The target, a helix-turn-helix transcriptional regulator from Actinomycetota (possibly one domain of it): MNTRVVYEVRRGGDMGAAVAAARRDRGLTQAELAEQLGIDRGYLAAIETGRTNRLIEHLLRALRRLGADVTVTWPAAPSAGASRVDR

The starting design, a 91-residue minibinder: MTITVRLTEDEDGNLEATATTEGITIEVVFRNRDVDPEEILLLAALLAALFRGASGDAEVVLVDEGEETTISYEDLEREAEEAADEVLRSS

Predicted complex (target, then binder):
Amino acid sequence: MNTRVVYEVRRGGDMGAAVAAARRDRGLTQAELAEQLGIDRGYLAAIETGRTNRLIEHLLRALRRLGADVTVTWPAAPSAGASRVDR
Amino acid sequence: MTITVRLTEDEDGNLEATATTEGITIEVVFRNRDVDPEEILLLAALLAALFRGASGDAEVVLVDEGEETTISYEDLEREAEEAADEVLRSS
């Protein structure tokens, strides 16, 4: 059974925290993740440090007004060195 | 760049808008059926596109009940921002 990590996003800074947690869980540097996503490393660093543009905060406020729960999820990484037999 | 965002409904009637990029999923779960599902999809899609650093040349594919609609990032940004403004103004 695959386990999913769930990070609740309520403010723009939470999005950055979620991205950083997902990146660290995968053992990636910012440069490596930016390369995988095809985006600028400086942009990724800005997101992770919580530099929220006004649009992201605006979207999150609207979603909260509608009663939406916003989450960022990713598959949990297996423990380092662990052997997994779950499928 | 192409970003896909899918709107689905779970067995309890909750709308879920999901976008997945390299194993990271943005999921928006909504329980109130009085709100236009298109608004939820647009807002979730723009949030996902901003994660990717999308710009005016990016295309976003919106999938609702198996129907795909493609919208440019520029059009998505305009429509989603207008929807957000309306939501926040209407209280």

The site combines a strand edge with a largely hydrophobic helical surface. The binder's third strand pairs with target D69, T71 and T73 through backbone hydrogen bonds. Its first helix lies against target M15, V19, L55, I56, L59 and L63, and its second runs past target H58, R61, A62 and R65. Binder loops reach target R26, L37 and L66.

Nothing here is measured experimentally: all structures and binding effects are computational predictions. Each trial alters the parent sequence, meaning the best binder so far, and is judged against it.

## Trial 1: Positions 31 and 88

For the R31→V and L88→K variant, binding probably deteriorates sharply. In the parent sequence, loop residue R31 forms a salt bridge with target D69, and L88 on the second helix rests against target H58, R61, A62 and R65. Valine cannot form that bridge, and lysine brings positive charge near arginines. Either could hurt, but the variant's placement is too uncertain to read contacts from.

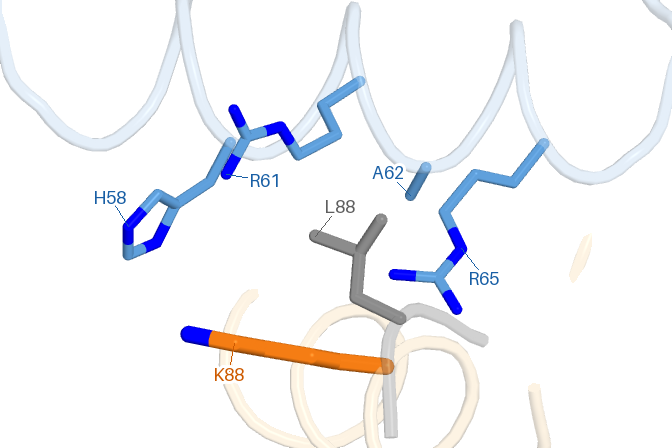
L88→K beside target H58, R61, A62 and R65, with the old side chain gray, the new one orange and target residues blue. Here and below, any dashes link polar atoms that lie close in one sampled model; only those that persist from model to model count as bonds in the text.

## Trial 2: Positions 22 and 87

In silico, the affinity of the E22→A and V87→Q variant is on par with the parent sequence. Alanine keeps the loop's hydrogen bond to target R26, which uses the binder's backbone. On the second helix, glutamine stays against target L66 and exchanges packing on A62 and R65 for a backbone hydrogen bond to R65. Neither original side chain seems essential.

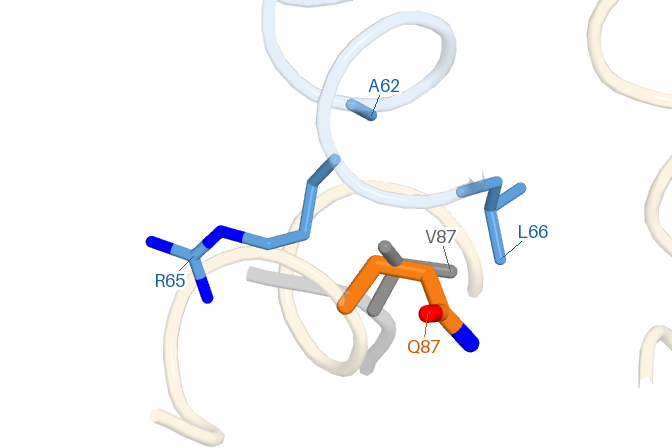
V87→Q near target A62, R65 and L66.

## Trial 3: Position 27

The interaction made by the E27→S variant is predicted to gain strength. Both residues pair with target T71 backbone to backbone, so the contacts do not explain the gain. A short, uncharged side chain may simply fit better on the paired strand. E27→S joins the parent sequence.

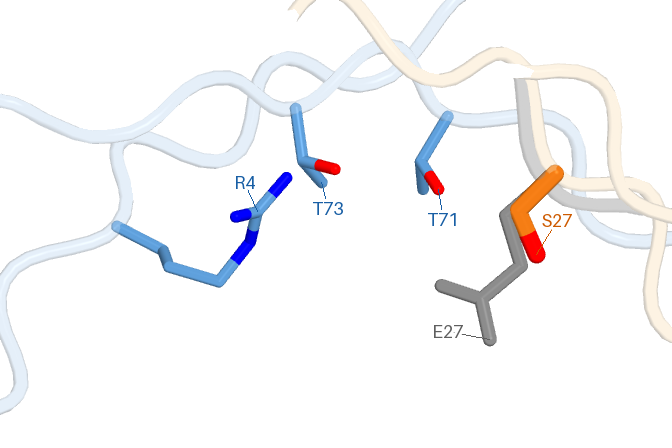
E27→S with target R4, T71 and T73.

## Trial 4: Positions 25 and 80

With T25→V and A80→K, binding probably deteriorates greatly. Valine preserves the strand's backbone bond to target T73 but lacks threonine's hydroxyl. On the second helix, A80 has no stable target contact, and lysine only grazes target L59. Binder L88 also loses target A62 and R65, so the longer residue may disturb how this helix sits.

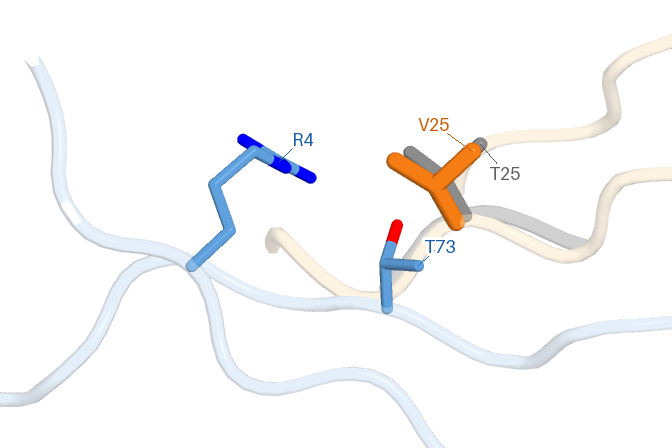
T25→V with target R4 and T73.

## Trial 5: Positions 21 and 52

The computed affinity of the T21→H and R52→V variant matches that of the parent sequence. On the second strand, histidine keeps threonine's packing against target L37 and adds a hydrogen bond to its backbone. At the end of the first helix, valine gives up arginine's bond to that backbone and merely brushes target I39. The effects may cancel, or both may be small.

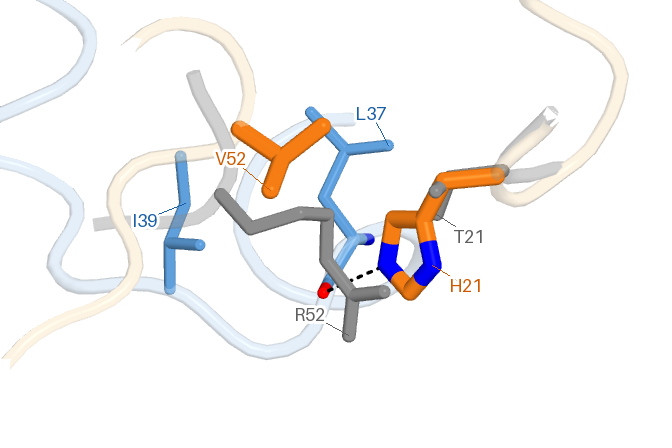
T21→H and R52→V near target L37 and I39.

## Trial 6: Positions 22 and 90

With E22→L and S90→E, the modelled interaction loses strength. Leucine retains the contacts with target R26, Q36 and L37. Near the binder's C-terminus, glutamate loses serine's faint touch on target R65 and forms no salt bridge. Binder L46 also leaves target L55, but neither change is clearly responsible.

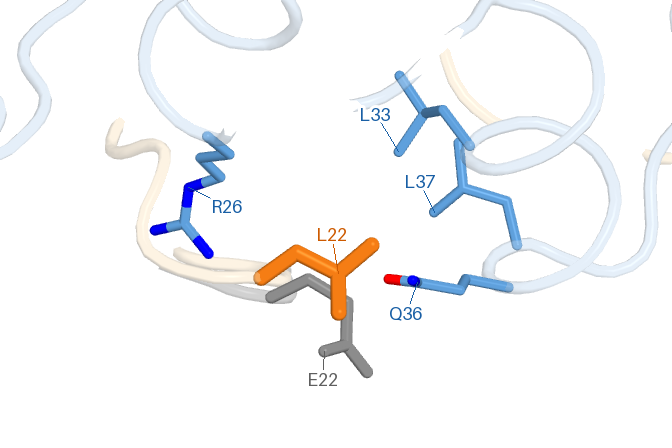
E22→L among target R26, L33, Q36 and L37.

## Trial 7: Positions 43 and 53

For the L43→E and G53→F variant, binding probably weakens. L43 on the first helix packs against target L63, which glutamate, poorly suited to a nonpolar surface, hardly reaches. In the following loop, glycine only skims target I39 and Y43, whereas phenylalanine presses on Y43 and I47. The binder shifts, and its L50 loses a backbone hydrogen bond to target Y43.

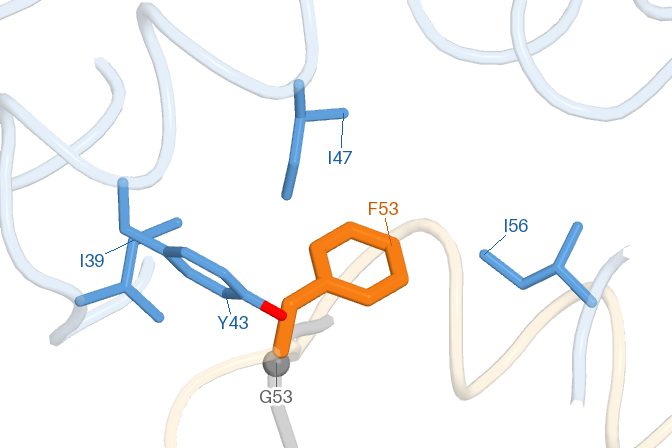
G53→F with target I39, Y43, I47 and I56.

## Trial 8: Positions 27 and 85

In silico, S27→T with D85→S lowers affinity far below that of the parent sequence. Threonine loses the backbone pairing with target T71, and binder E22 lets go of target R26 and L37. On the second helix, serine still hydrogen-bonds to target H58, though without aspartate's charge. Disturbed strand pairing is a plausible cause, but the changes are not tested separately.

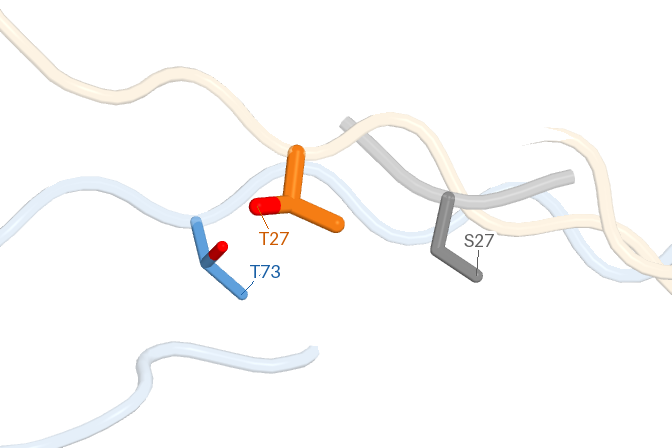
S27→T near target T73, with the old binder laid onto the new pose.

## Trial 9: Positions 27 and 80

The S27→N and A80→L variant is expected to lose much of the interaction's strength. Asparagine keeps the pairing with target T71 and adds a hydrogen bond to T73, while leucine only grazes target L59. Binder L50 loses target L55, and binder R52 its bond to target L37. As in trial 4, enlarging A80 accompanies lost contacts elsewhere, hinting at crowding.

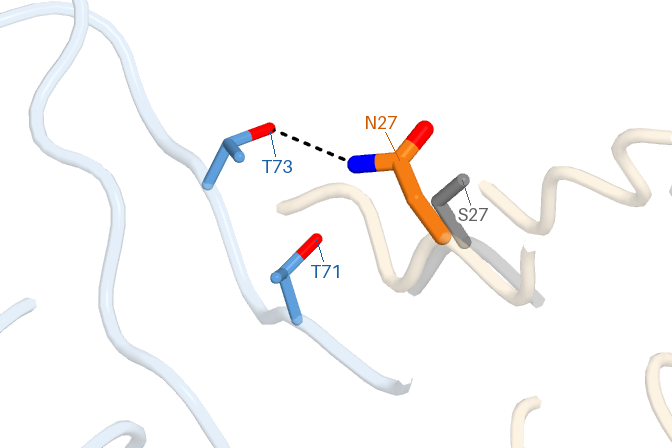
S27→N with target T71 and T73.

## Trial 10: Positions 52 and 85

With R52→K and D85→E, binding probably deteriorates, although both changes conserve charge. Lysine keeps the bond to target L37's backbone and also packs against that residue. Glutamate, one carbon longer than aspartate, loses the hydrogen bond to target H58, making it the likelier cause.

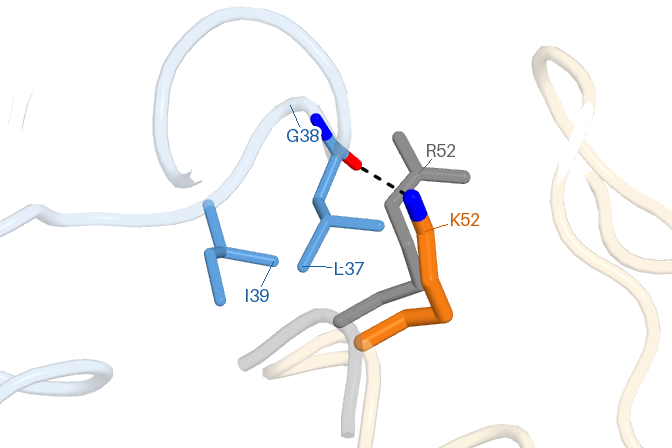
R52→K beside target L37, G38 and I39.

## Trial 11: Positions 22 and 52

Computed affinity for the E22→K and R52→Y variant is level with the parent sequence. Despite the reversed charge, lysine keeps the contacts with target R26 and L37, dropping Q36. Tyrosine loses the bond to target L37 and just brushes I39. With trial 5, this suggests that arginine's bond is dispensable, though new packing on target V70 and V72 may compensate.

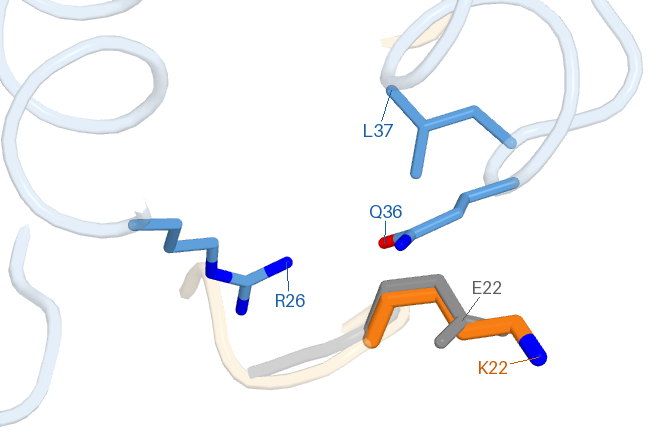
E22→K with target R26, Q36 and L37.

## Trial 12: Positions 46 and 53

The interaction made by the L46→E and G53→R variant is predicted to weaken. Glutamate on the first helix still lies against target L55 and L59, placing a charge on nonpolar side chains. Arginine packs on target Y43, which glycine only skims, while binder E77 loses target L55. Either the charge at 46 or the bulk at 53 could be costly.

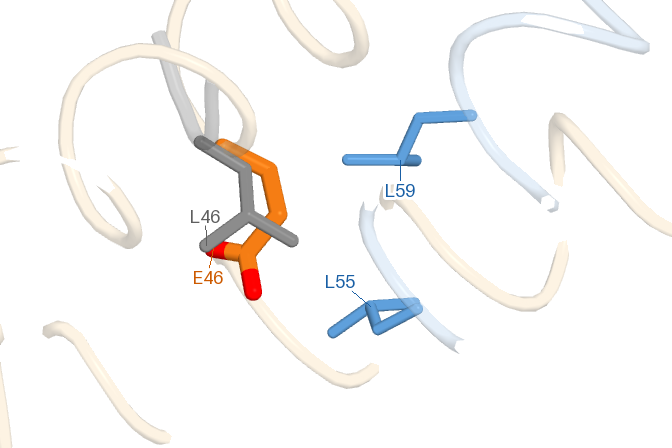
L46→E against target L55 and L59.

## Trial 13: Positions 22 and 51

For the E22→A and F51→V variant, binding probably improves greatly. Alanine keeps target L37 but loses Q36 and the R26 bond in this model. On the first helix, valine retains target M15 and gives up V19. Binder I24 now packs on target V72 and W74, so removing the ring may let the strand settle closer. The unchanged prediction in trial 2, which includes E22→A, points toward F51→V without isolating it. Both changes enter the parent sequence.

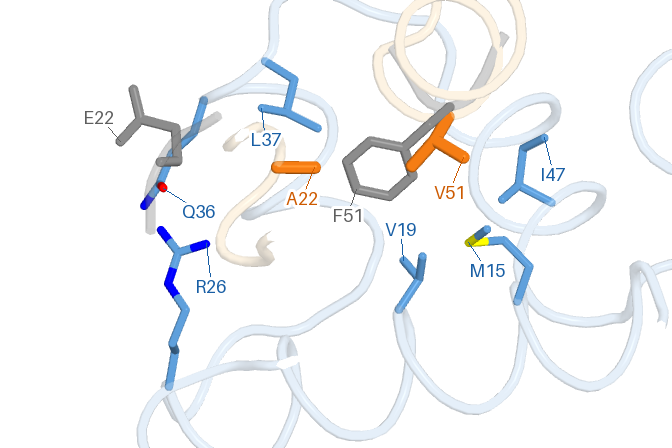
E22→A and F51→V with target M15, V19, R26, Q36, L37 and I47.

## Trial 14: Position 46

In silico, the L46→Q variant's affinity is about equal to that of the parent sequence. Glutamine keeps target L59 and loses L55. The position thus appears to accept a neutral polar residue, and the parent sequence keeps leucine.

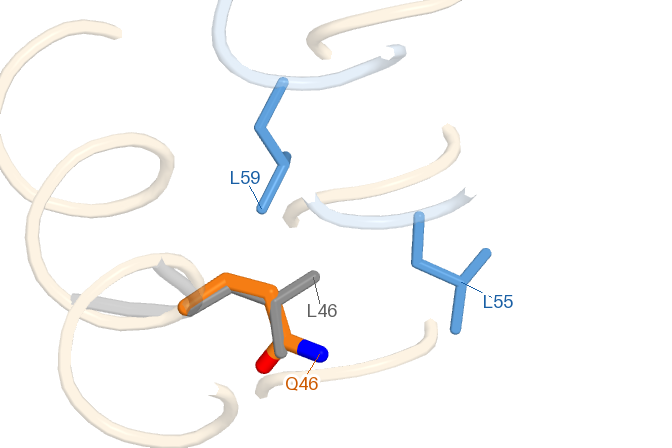
L46→Q near target L55 and L59.

## Trial 15: Positions 26 and 53

With I26→W and G53→W, the modelled interaction loses a great deal of strength. On the third strand, tryptophan extends isoleucine's contact with target M15 to V19 and V72. At 53, it spreads across target Y43, I47, R51, T52, N53 and I56. However, the binder shifts and its I24 loses target V72 and W74, suggesting that the rings gain their contacts by displacing it.

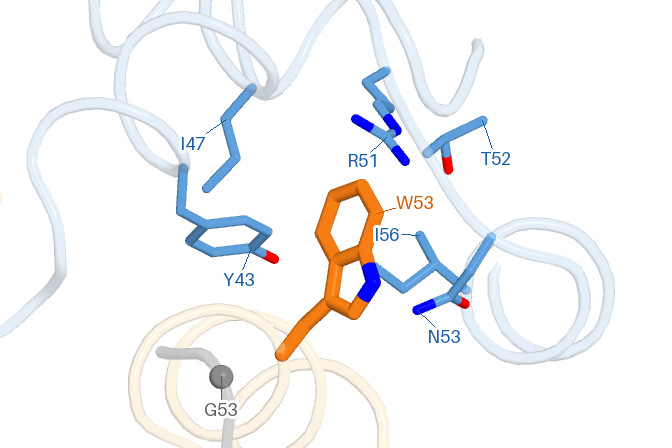
G53→W near target Y43, I47 and I56, with the old binder laid onto the new pose.

## Trial 16: Positions 28 and 40

For the V28→S and I40→A variant, binding probably improves. Strand residue V28 packs on target L63 and V70, which serine touches only lightly. On the first helix, I40 by now just grazes target L63 and L66, and alanine makes no lasting contact. Binder F30 gains target L63, perhaps using the freed space. The two changes are carried forward together.

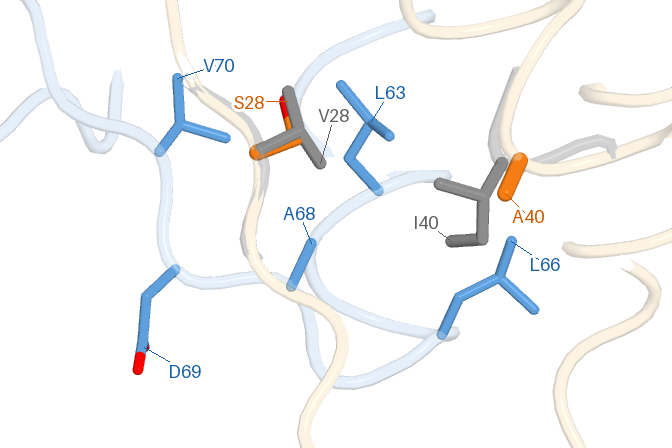
V28→S and I40→A with target L63, L66, A68, D69 and V70.

## Trial 17: Positions 31 and 51

Computed affinity with R31→N and V51→G falls far below that of the parent sequence. Asparagine replaces the salt bridge to target D69 with hydrogen bonds to D69 and G67. Glycine loses valine's firm contact with target M15 and may loosen the helix. Binder I24 also leaves target V72 and W74. The new polar bonds do not appear to offset these losses.

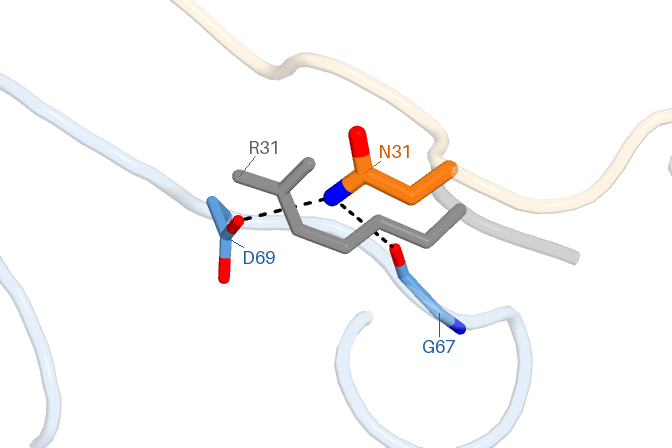
R31→N beside target G67 and D69.

## Trial 18: Positions 30 and 53

The F30→I and G53→V variant is predicted to interact far more weakly. At the end of the third strand, phenylalanine covers target L63, L66 and A68, while isoleucine holds only A68. Valine at 53 meets target I47. The binder shifts, as with phenylalanine and tryptophan there, and loses its packing on target V72 and W74.

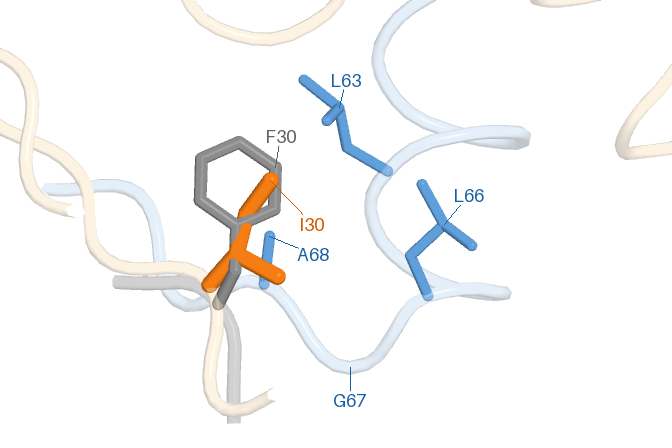
F30→I with target L63, L66, G67 and A68.

## Trial 19: Positions 30 and 88

With F30→M and L88→P, binding probably deteriorates sharply. Flexible methionine only brushes target L66, G67 and A68, losing the ring's firm packing. Proline, which tends to break helices, replaces leucine's hold on target R61, A62 and R65 with a faint touch on R65. Either loss could matter.

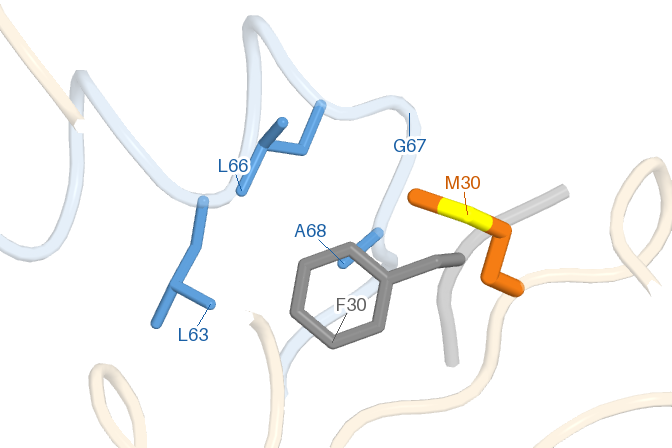
F30→M with target L63, L66, G67 and A68.

## What the predictions favor

The best design overall comes from trial 16 and carries E22→A, E27→S, V28→S, I40→A and F51→V: MTITVRLTEDEDGNLEATATTAGITISSVFRNRDVDPEEALLLAALLAALVRGASGDAEVVLVDEGEETTISYEDLEREAEEAADEVLRSS

Its interface is confidently modelled, and its predicted binding is far better than that of the starting design.

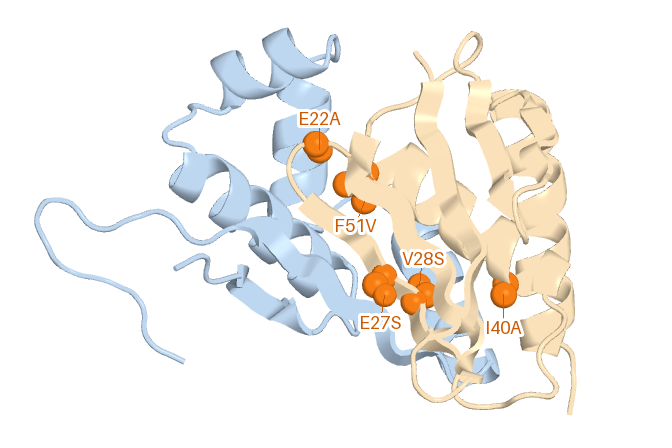
The whole final complex, with the target pale blue, the binder pale orange and side chains that differ from the start as orange spheres.

The predictions favor a binder strand whose positions 25, 27 and 29 pair with target T73, T71 and D69, with serine at 27. Around it, they favor isoleucine at 24 against target V72 and W74, an aromatic ring at 30 over target L63, L66 and A68, and arginine at 31 for the salt bridge to target D69.

On the first helix, leucines at 43, 46, 47 and 50 cover the target's hydrophobic surface, and a modest valine at 51 meets target M15. On the second, the preferred residues are aspartate at 85 for target H58 and leucine at 88 against target R61, A62 and R65. Small residues at 28 and 40 are favored as a pair. Positions 22, 52 and 87 look more permissive, and 46 accepts glutamine.

The changes to avoid are enlarging G53 or A80, putting negative charge at 43 or 46, stripping 51 down to glycine, and replacing F30, R31 or L88. These warnings all rest on paired changes, so individual blame remains uncertain. Overall, the predictions favor side chains that leave room for the strand and helices to settle, even when larger ones would touch more of the target.